User: Here are a phosphoesterase from Planctomycetota, possibly just one domain, and a 67-residue minibinder.

Target: MRIGIFADTHDHLDNLRLAVERFNREQVELVLFAGDLVSTFAVPPLRKLQMPIIACFGDNEGNKVGLLAGFGLLKGKLAEAPVFWTTDDGTRFVITHMKRQLRGLTEEYDVAIFGHTHKPRIERDEAGRLLINPGETSGWTFGRPTIVLFDTTTRHAEVVDLLVPTATQPAP

Starting design: QSIYDRLFFLFQQAFEKAFDAIIEEADELLSSGIFNDKEFKKYRDSKIDELFDVYEKMYDLYKRLRQ

Structure prediction before any mutation:
């Protein structure tokens, strides 16, 4: 199952549009978002997603009531972290905004998604669980807007630079 | 800061006020019993969707003027 992963859009609407276009072009089956949408202005581009989105809040949303109402137009879910989601193939996700929000969880998961640092990173913990930070889709902090493409079958995660043509993008 | 940045910033403030007003109006129609849950969701979603269409057009215009 192919999964799109992103976070930290921070009202960079052009790069949000690029992320949505890329997920549609890659024909991902589900999109996961790890917080910091910030404003309701993020919802209009998200309406163009051709697949469901499962999202958590981060720490910079200014109108959570409005974002929840706007998500009513989408196929998906927006909730306070942690958000647990199991795909049809049995892959268990937890979506948070901060890595520390994983502490003390009793629920089982195979893959943890988080953001906040704006730095893309793909790691495994001591239990062999995959830890994915997709970086910042905004590009505001480090000038590198990224997403992650993830395959649940192979457990391969690829950091994709939104400003570099598809054929030339390096792996992290 | 260009005049287009200032005008678009003011538009975004007006958009937020309009968006919040739609939410408040829909909530009042539900709480007063004028709408049931289905009528509430249909009204709110339709008005929000229209407002988001306006936002997208204004954002695209702003981008063209900022080039």
């Amino acid at each position: 199952m192919r999964i799109g992963i992103f976070a930290d859009t921070h009202d960079h609407l052009d790069n949000l549009r690029l992320a949505v276009e890329r997920f549609n072009r890659e024909q991902v089956e589900l999109v996961l978002f790890a917080g910091d949408l910030v404003s309701t202005f993020a919802v209009p581009p998200l309406r163009k997603l051709q697949m469901p989105i499962i999202a958590c809040f981060g720490d910079n949303e200014g109108n959570k009531v409005g974002l929840l109402a706007g998500f009513g137009l989408l196929k998906g879910k927006l909730a306070e972290a942690p958000v647990f989601w199991t795909t049809d193939d049995g892959t268990r996700f937890v979506i948070t905004h901060m890595k520390r929000q994983l502490r003390g969880l009793t629920e089982e998961y195979d893959v943890a998604i988080f953001g906040h640092t704006h730095k893309p990173r793909i790691e495994r913990d001591e239990a062999g669980r995959l830890l994915i930070n997709p970086g910042e889709t905004s590009g505001w902090t480090f000038g590198r807007p990224t997403i992650v493409l993830f395959d649940t079958t192979t457990r391969h995660a690829e950091v994709v630079d939104l400003l570099v043509p598809t054929a030339t993008q390096p792996a992290p | 800061q260009s005049i287009y940045d200032r005008l678009f910033f003011l538009f975004q403030q007006a958009f937020e006020k309009a968006f919040d007003a739609i939410i408040e109006e829909a909530d009042e129609l539900l709480s007063s019993g004028i709408f049931n849950d289905k009528e509430f969701k249909k009204y709110r979603d339709s008005k929000i969707d229209e407002l988001f269409d306006v936002y997208e057009k204004m954002y695209d215009l702003y981008k063209r003027l900022r080039q």

How does the binder sit?

Expert: Two binder helices lie against a mostly helical patch. The first gathers around target Phe41 and reaches Asn63. The second covers target Leu73, Pro44 and Leu13, with acidic side chains facing Arg47 and Arg17. All structures and binding changes here are computed, not measured in a lab.

User: Take phenylalanine 15 to valine, arginine 44 to lysine and phenylalanine 52 to leucine. The originals touch target Phe41, Ala69 and the surface from Val43 to Leu73, respectively. Is binding raised, lowered or preserved?

Expert: Predicted binding is sharply lowered, with no reliable placement. Shrinking two aromatic residues probably leaves hydrophobic surface uncovered.

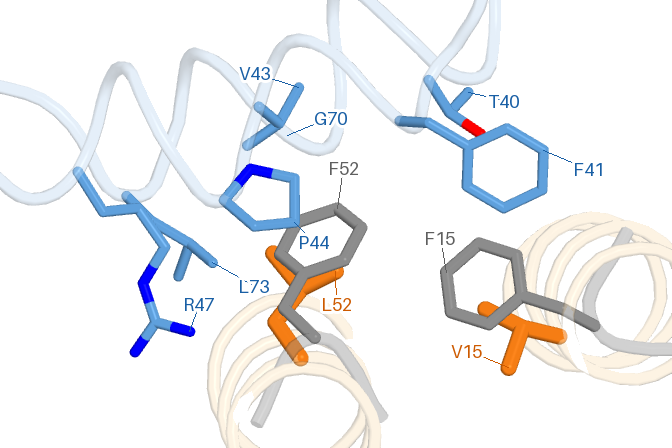
Phenylalanine 52 to leucine and phenylalanine 15 to valine near target Phe41, Pro44 and Leu73, with old side chains gray, new ones orange and target residues blue. These views use one predicted model apiece and draw its polar contacts as dashes; a bond that most other predictions lack is treated as absent in the text.

User: Imagine glutamate 16 to aspartate, phenylalanine 19 to tyrosine and aspartate 49 to tyrosine. Glu16 meets target Phe41, Phe19 meets Thr40 and Gly66, and Asp49 pairs with Arg47. How would affinity compare?

Expert: Expected affinity is far lower, and the docking is uncertain. Losing the salt bridge to target Arg47 is one plausible cause.

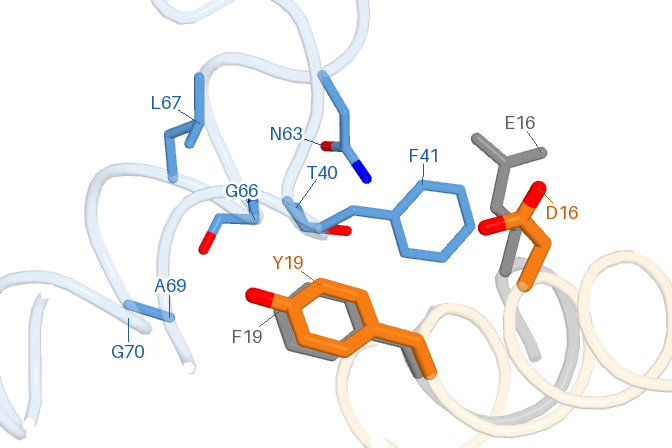
Phenylalanine 19 to tyrosine and glutamate 16 to aspartate beside target Thr40, Phe41 and Gly66.

User: Do phenylalanine 19 to glutamate and glutamate 56 to tryptophan help or hurt? Phe19 covers target Thr40 and Gly66, while Glu56 pairs with Arg17 and Lys48.

Expert: They hurt badly in the prediction, leaving no settled complex. A charge on an uncharged patch and a bulky ring among basic residues could both be costly.

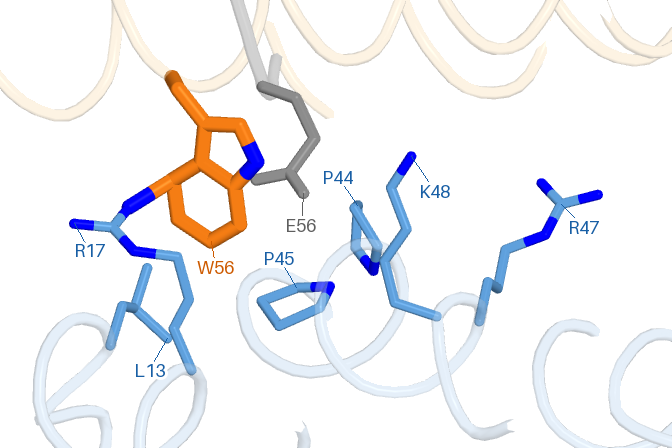
Glutamate 56 to tryptophan among target Arg17, Pro44, Arg47 and Lys48.

User: Consider glutamine 12 to methionine, isoleucine 48 to tryptophan and aspartate 60 to glutamate. The originals contact target Phe41, Ala69 with Leu73, and Arg17, respectively. The consequence?

Expert: Decline, predicted to be steep, with no dependable fit. Tryptophan may be too large beside target Ala69, though it isn't tested alone.

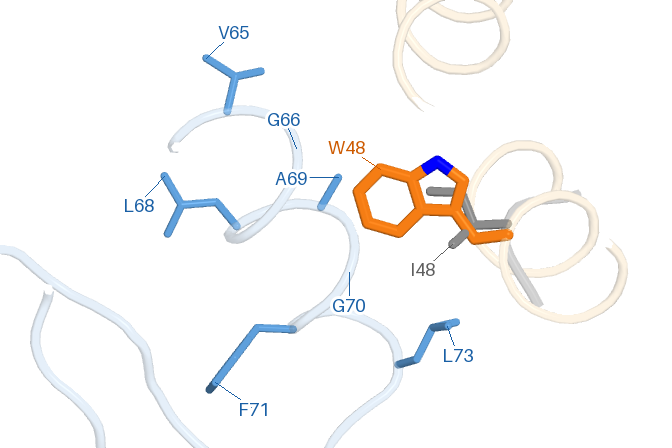
Isoleucine 48 to tryptophan near target Ala69 and Leu73, with the mutant overlaid on the earlier design's pose.

User: Glutamine 12 to lysine with phenylalanine 15 to tyrosine, both resting on target Phe41: good idea or bad?

Expert: Bad idea by the prediction: binding plunges and the binder's position is unclear. A new charge or hydroxyl may disturb packing around that ring.

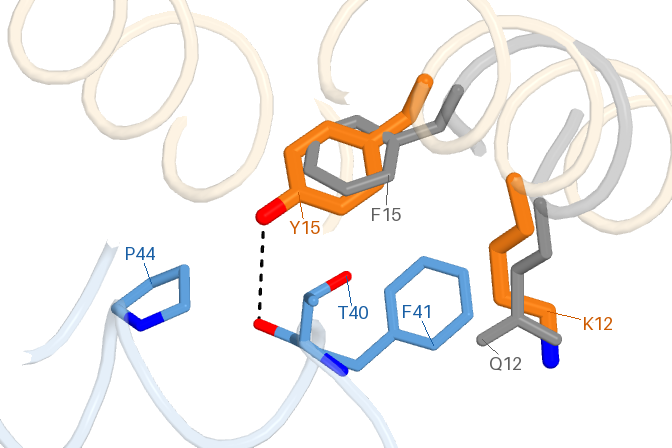
Phenylalanine 15 to tyrosine and glutamine 12 to lysine around target Phe41.

User: What does glutamine 12 to lysine do with glutamate 56 to aspartate? Gln12 touches target Phe41, and Glu56 reaches Arg17, Lys48 and Pro44.

Expert: It raises predicted binding, and this mutant becomes the working design. Lys12 keeps target Phe41 and gains a salt bridge to Asp11, while Asp56 pairs with target Arg47 and Lys48. Better charge pairing may explain the gain. Since Lys12 is acceptable here, Tyr15 looks the likelier problem in the previous mutant.

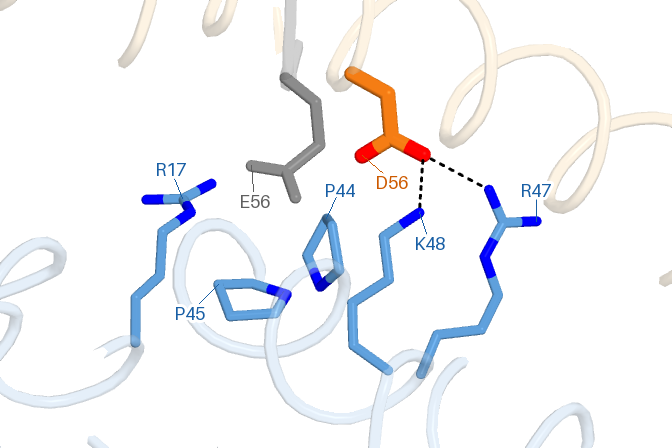
Glutamate 56 to aspartate near target Arg17, Arg47 and Lys48.

User: Picture the working design with phenylalanine 15 to leucine and isoleucine 23 to phenylalanine. Phe15 now contacts target Thr40, Phe41 and Pro44, and Ile23 grazes Val65 and Ala69. How does affinity compare?

Expert: Modelled affinity is much lower, without a trustworthy arrangement. Leucine may not match the ring's flat packing, or Phe23 may crowd the target.

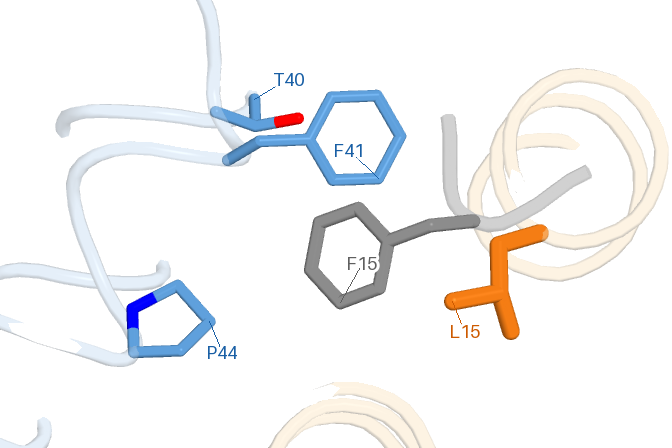
Phenylalanine 15 to leucine beside target Thr40, Phe41 and Pro44.

User: Would phenylalanine 15 to methionine and aspartate 49 to tyrosine help or hurt? Phe15 sits by target Phe41, and Asp49 meets Arg47 and Leu73.

Expert: They are predicted to hurt greatly, and no clear binding mode emerges. Giving up both a ring and a salt bridge is the likely cost.

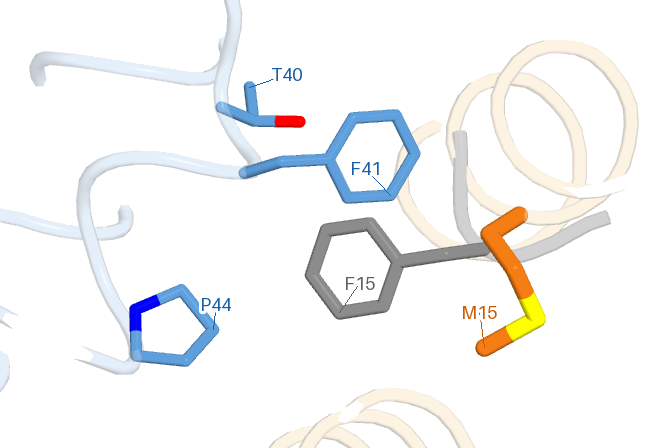
Phenylalanine 15 to methionine beside target Thr40, Phe41 and Pro44.

User: A verdict on aspartate 56 to asparagine with arginine 66 to glutamine? Asp56 pairs with target Arg47 and Lys48, and Arg66 with Asp14.

Expert: Decline, and a large one as computed, with the docking unresolved. Neutral amides cannot form those salt bridges, which probably matters.

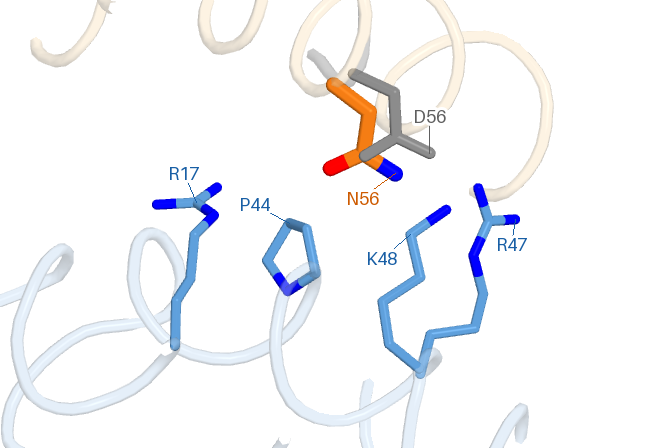
Aspartate 56 to asparagine near target Arg47 and Lys48, with the mutant superimposed on the earlier design's pose.

User: Are phenylalanine 52 to tyrosine and tyrosine 55 to phenylalanine a good idea? Phe52 lies on target Val43, Pro44, Arg47 and Leu73. Tyr55 touches Phe41, Pro44 and Pro45, and hydrogen-bonds to the Phe41 backbone.

Expert: Good idea: predicted affinity rises, making this the working design. Tyr52 retains its packing, reaches target Gly70 and hydrogen-bonds to Thr40. Phe55 gives up its hydrogen bond and nestles against target Leu13 and Phe41. The hydroxyl seems better placed at 52, though the two effects aren't separated.

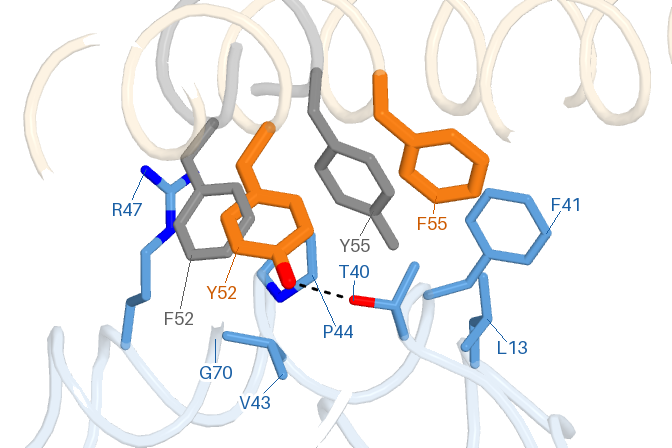
Phenylalanine 52 to tyrosine and tyrosine 55 to phenylalanine near target Leu13, Thr40, Phe41 and Pro44.

User: Which way does binding move with phenylalanine 15 to tyrosine and aspartate 49 to glutamate? Phe15 touches target Phe41. Asp49 touches Leu73 and holds Arg47 by a salt bridge and a backbone hydrogen bond.

Expert: Predicted binding is greatly lowered. Both residues keep their partners, but the backbone hydrogen bond disappears, as do binder Ile23's and Ile48's contacts with target Ala69. The slightly larger side chains may nudge the helices out of place.

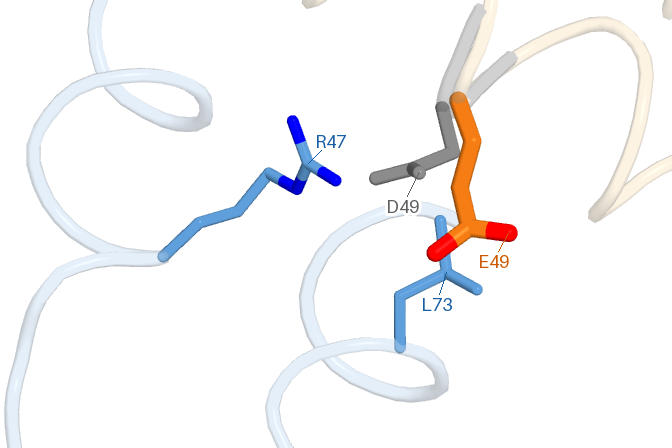
Aspartate 49 to glutamate beside target Arg47 and Leu73.

User: Suppose aspartate 20 to asparagine, glutamate 28 to serine and aspartate 45 to asparagine. Asp20 hydrogen-bonds to target Asn63, Glu28 has no lasting contact, and Asp45 touches Leu73. How would affinity compare?

Expert: Expected affinity is higher, so the working design takes all three replacements. Asn20 and Asn45 keep the same partners, and Ser28 stays clear. The contacts don't explain the gain, though shedding unpaired negative charge might.

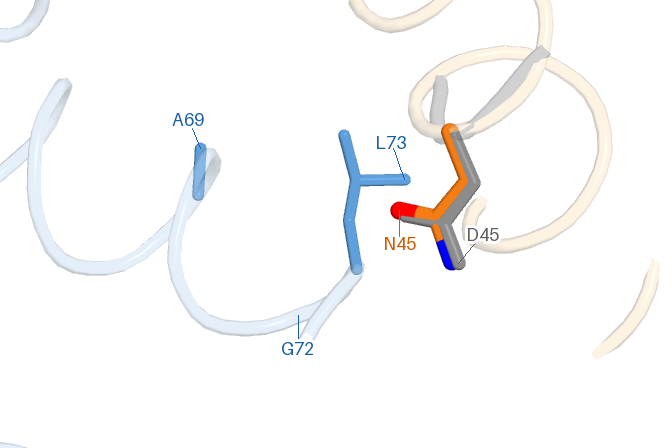
Aspartate 45 to asparagine near target Ala69, Gly72 and Leu73.

User: Do glutamine 13 to lysine and phenylalanine 15 to tyrosine help or hurt? Gln13 has no regular target partner, and Phe15 leans on target Phe41.

Expert: They hurt heavily in the model. Tyr15 still meets target Phe41, but binder Tyr52 loses Thr40 and Asp49 loses its backbone hydrogen bond. Tyr15 recurs in poor mutants with different companions, suggesting its hydroxyl fits badly.

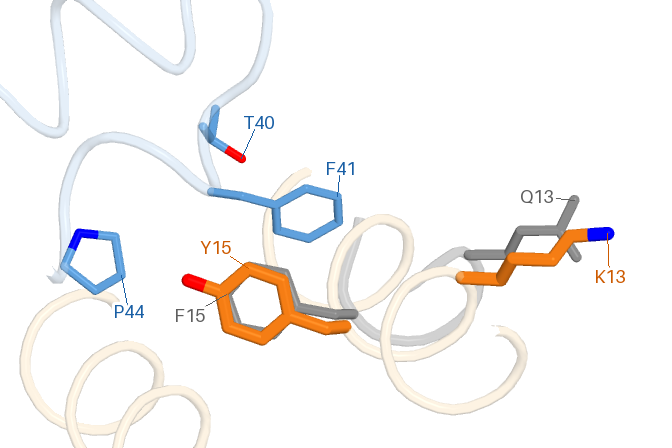
Phenylalanine 15 to tyrosine and glutamine 13 to lysine near target Thr40, Phe41 and Pro44.

User: Sum up lysine 12 to histidine, isoleucine 23 to alanine and arginine 44 to histidine. Lys12 touches target Phe41, and the other two touch Ala69.

Expert: Decline, predicted to be severe, with no convincing placement. The shorter side chains may no longer reach their partners.

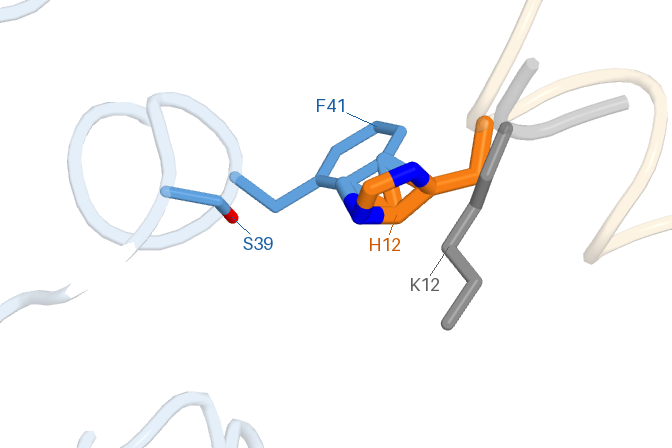
Lysine 12 to histidine beside target Ser39 and Phe41.

User: Asparagine 45 to isoleucine with tyrosine 59 to isoleucine: good idea or bad? Asn45 touches target Leu73. Tyr59 spans Leu13, Asp14 and Arg17, hydrogen-bonding to Asp14.

Expert: Bad idea: computed binding falls a long way and the fit becomes uncertain. Ile59 offers neither ring nor hydroxyl, a likely contributor.

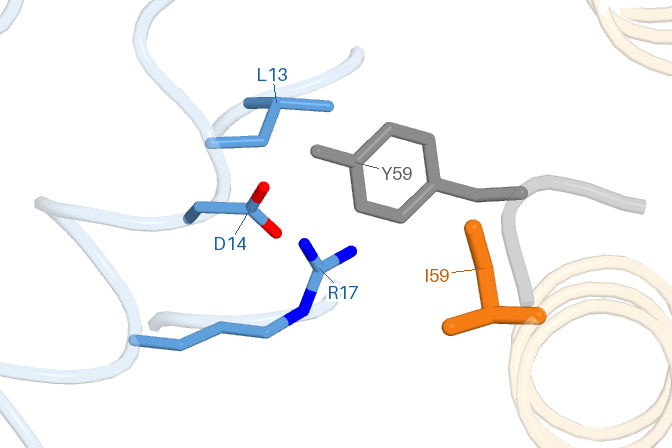
Tyrosine 59 to isoleucine near target Leu13, Asp14 and Arg17.

User: What happens to binding with glutamate 16 to glutamine, aspartate 53 to glutamine and aspartate 56 to tryptophan? Glu16 touches target Phe41, both aspartates pair with Arg47, and Asp56 also reaches Arg17.

Expert: The prediction lowers it drastically and gives no firm docking. The target's arginines lose acidic partners, consistent with the other mutants that neutralize binder position 56.

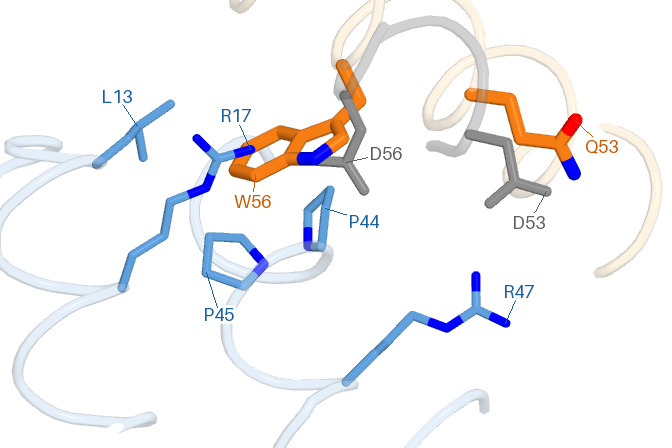
Aspartate 56 to tryptophan and aspartate 53 to glutamine near target Arg17, Pro44 and Arg47.

User: Imagine phenylalanine 55 to tyrosine and tyrosine 59 to tryptophan. Phe55 covers target Leu13, Phe41 and Pro44, and Tyr59 hydrogen-bonds to Asp14 beside Leu13 and Arg17. How would affinity compare?

Expert: Predicted affinity is lower. Tyr55 regains the target Phe41 backbone but leaves Leu13, and Trp59 loses Asp14. Binder Tyr52's hydrogen bond to target Thr40 also goes, so the trade probably costs more than it returns.

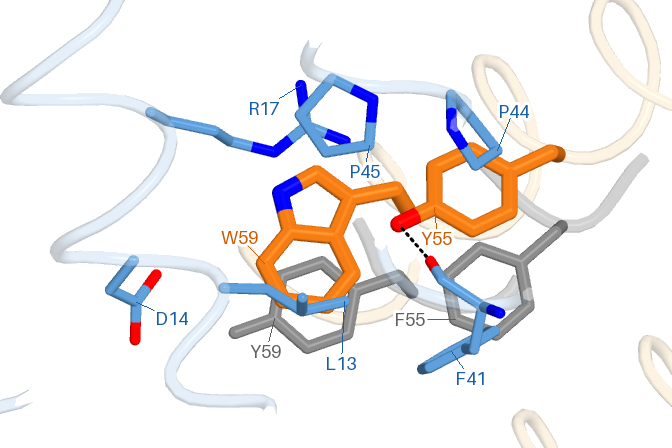
Phenylalanine 55 to tyrosine and tyrosine 59 to tryptophan near target Leu13, Asp14, Arg17 and Phe41.

User: Which design comes out best?

Expert: The working design with Lys12, Asn20, Ser28, Asn45, Tyr52, Phe55 and Asp56. It is predicted to bind far better than the start, with a confidently modelled interface.

Final design: QSIYDRLFFLFKQAFEKAFNAIIEEADSLLSSGIFNDKEFKKYRNSKIDELYDVFDKMYDLYKRLRQ

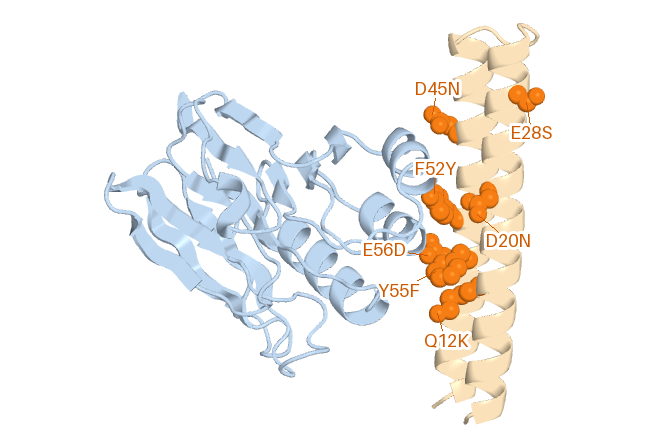
The whole final complex, with the target pale blue, the binder pale orange and side chains that differ from the start as orange spheres.

User: What does this target want from a binder?

Expert: Replacements always come in groups here, so single-position preferences are inferences. The predictions favor an aromatic core: binder Phe15 and Phe55 against target Phe41, Phe19 over Thr40 and Gly66, and tyrosines at 52 and 59 hydrogen-bonding to target Thr40 and Asp14.

They also favor binder aspartates at 49, 53, 56 and 60 facing target Arg47 and Arg17. Around the edges, they favor Lys12 by target Phe41, isoleucines at 23 and 48 by Ala69, and neutral amides at 20 and 45. They disfavor shrinking the core rings, adding a hydroxyl at 15, putting tryptophan at 48, 56 or 59, and removing the acids that face the target's arginines.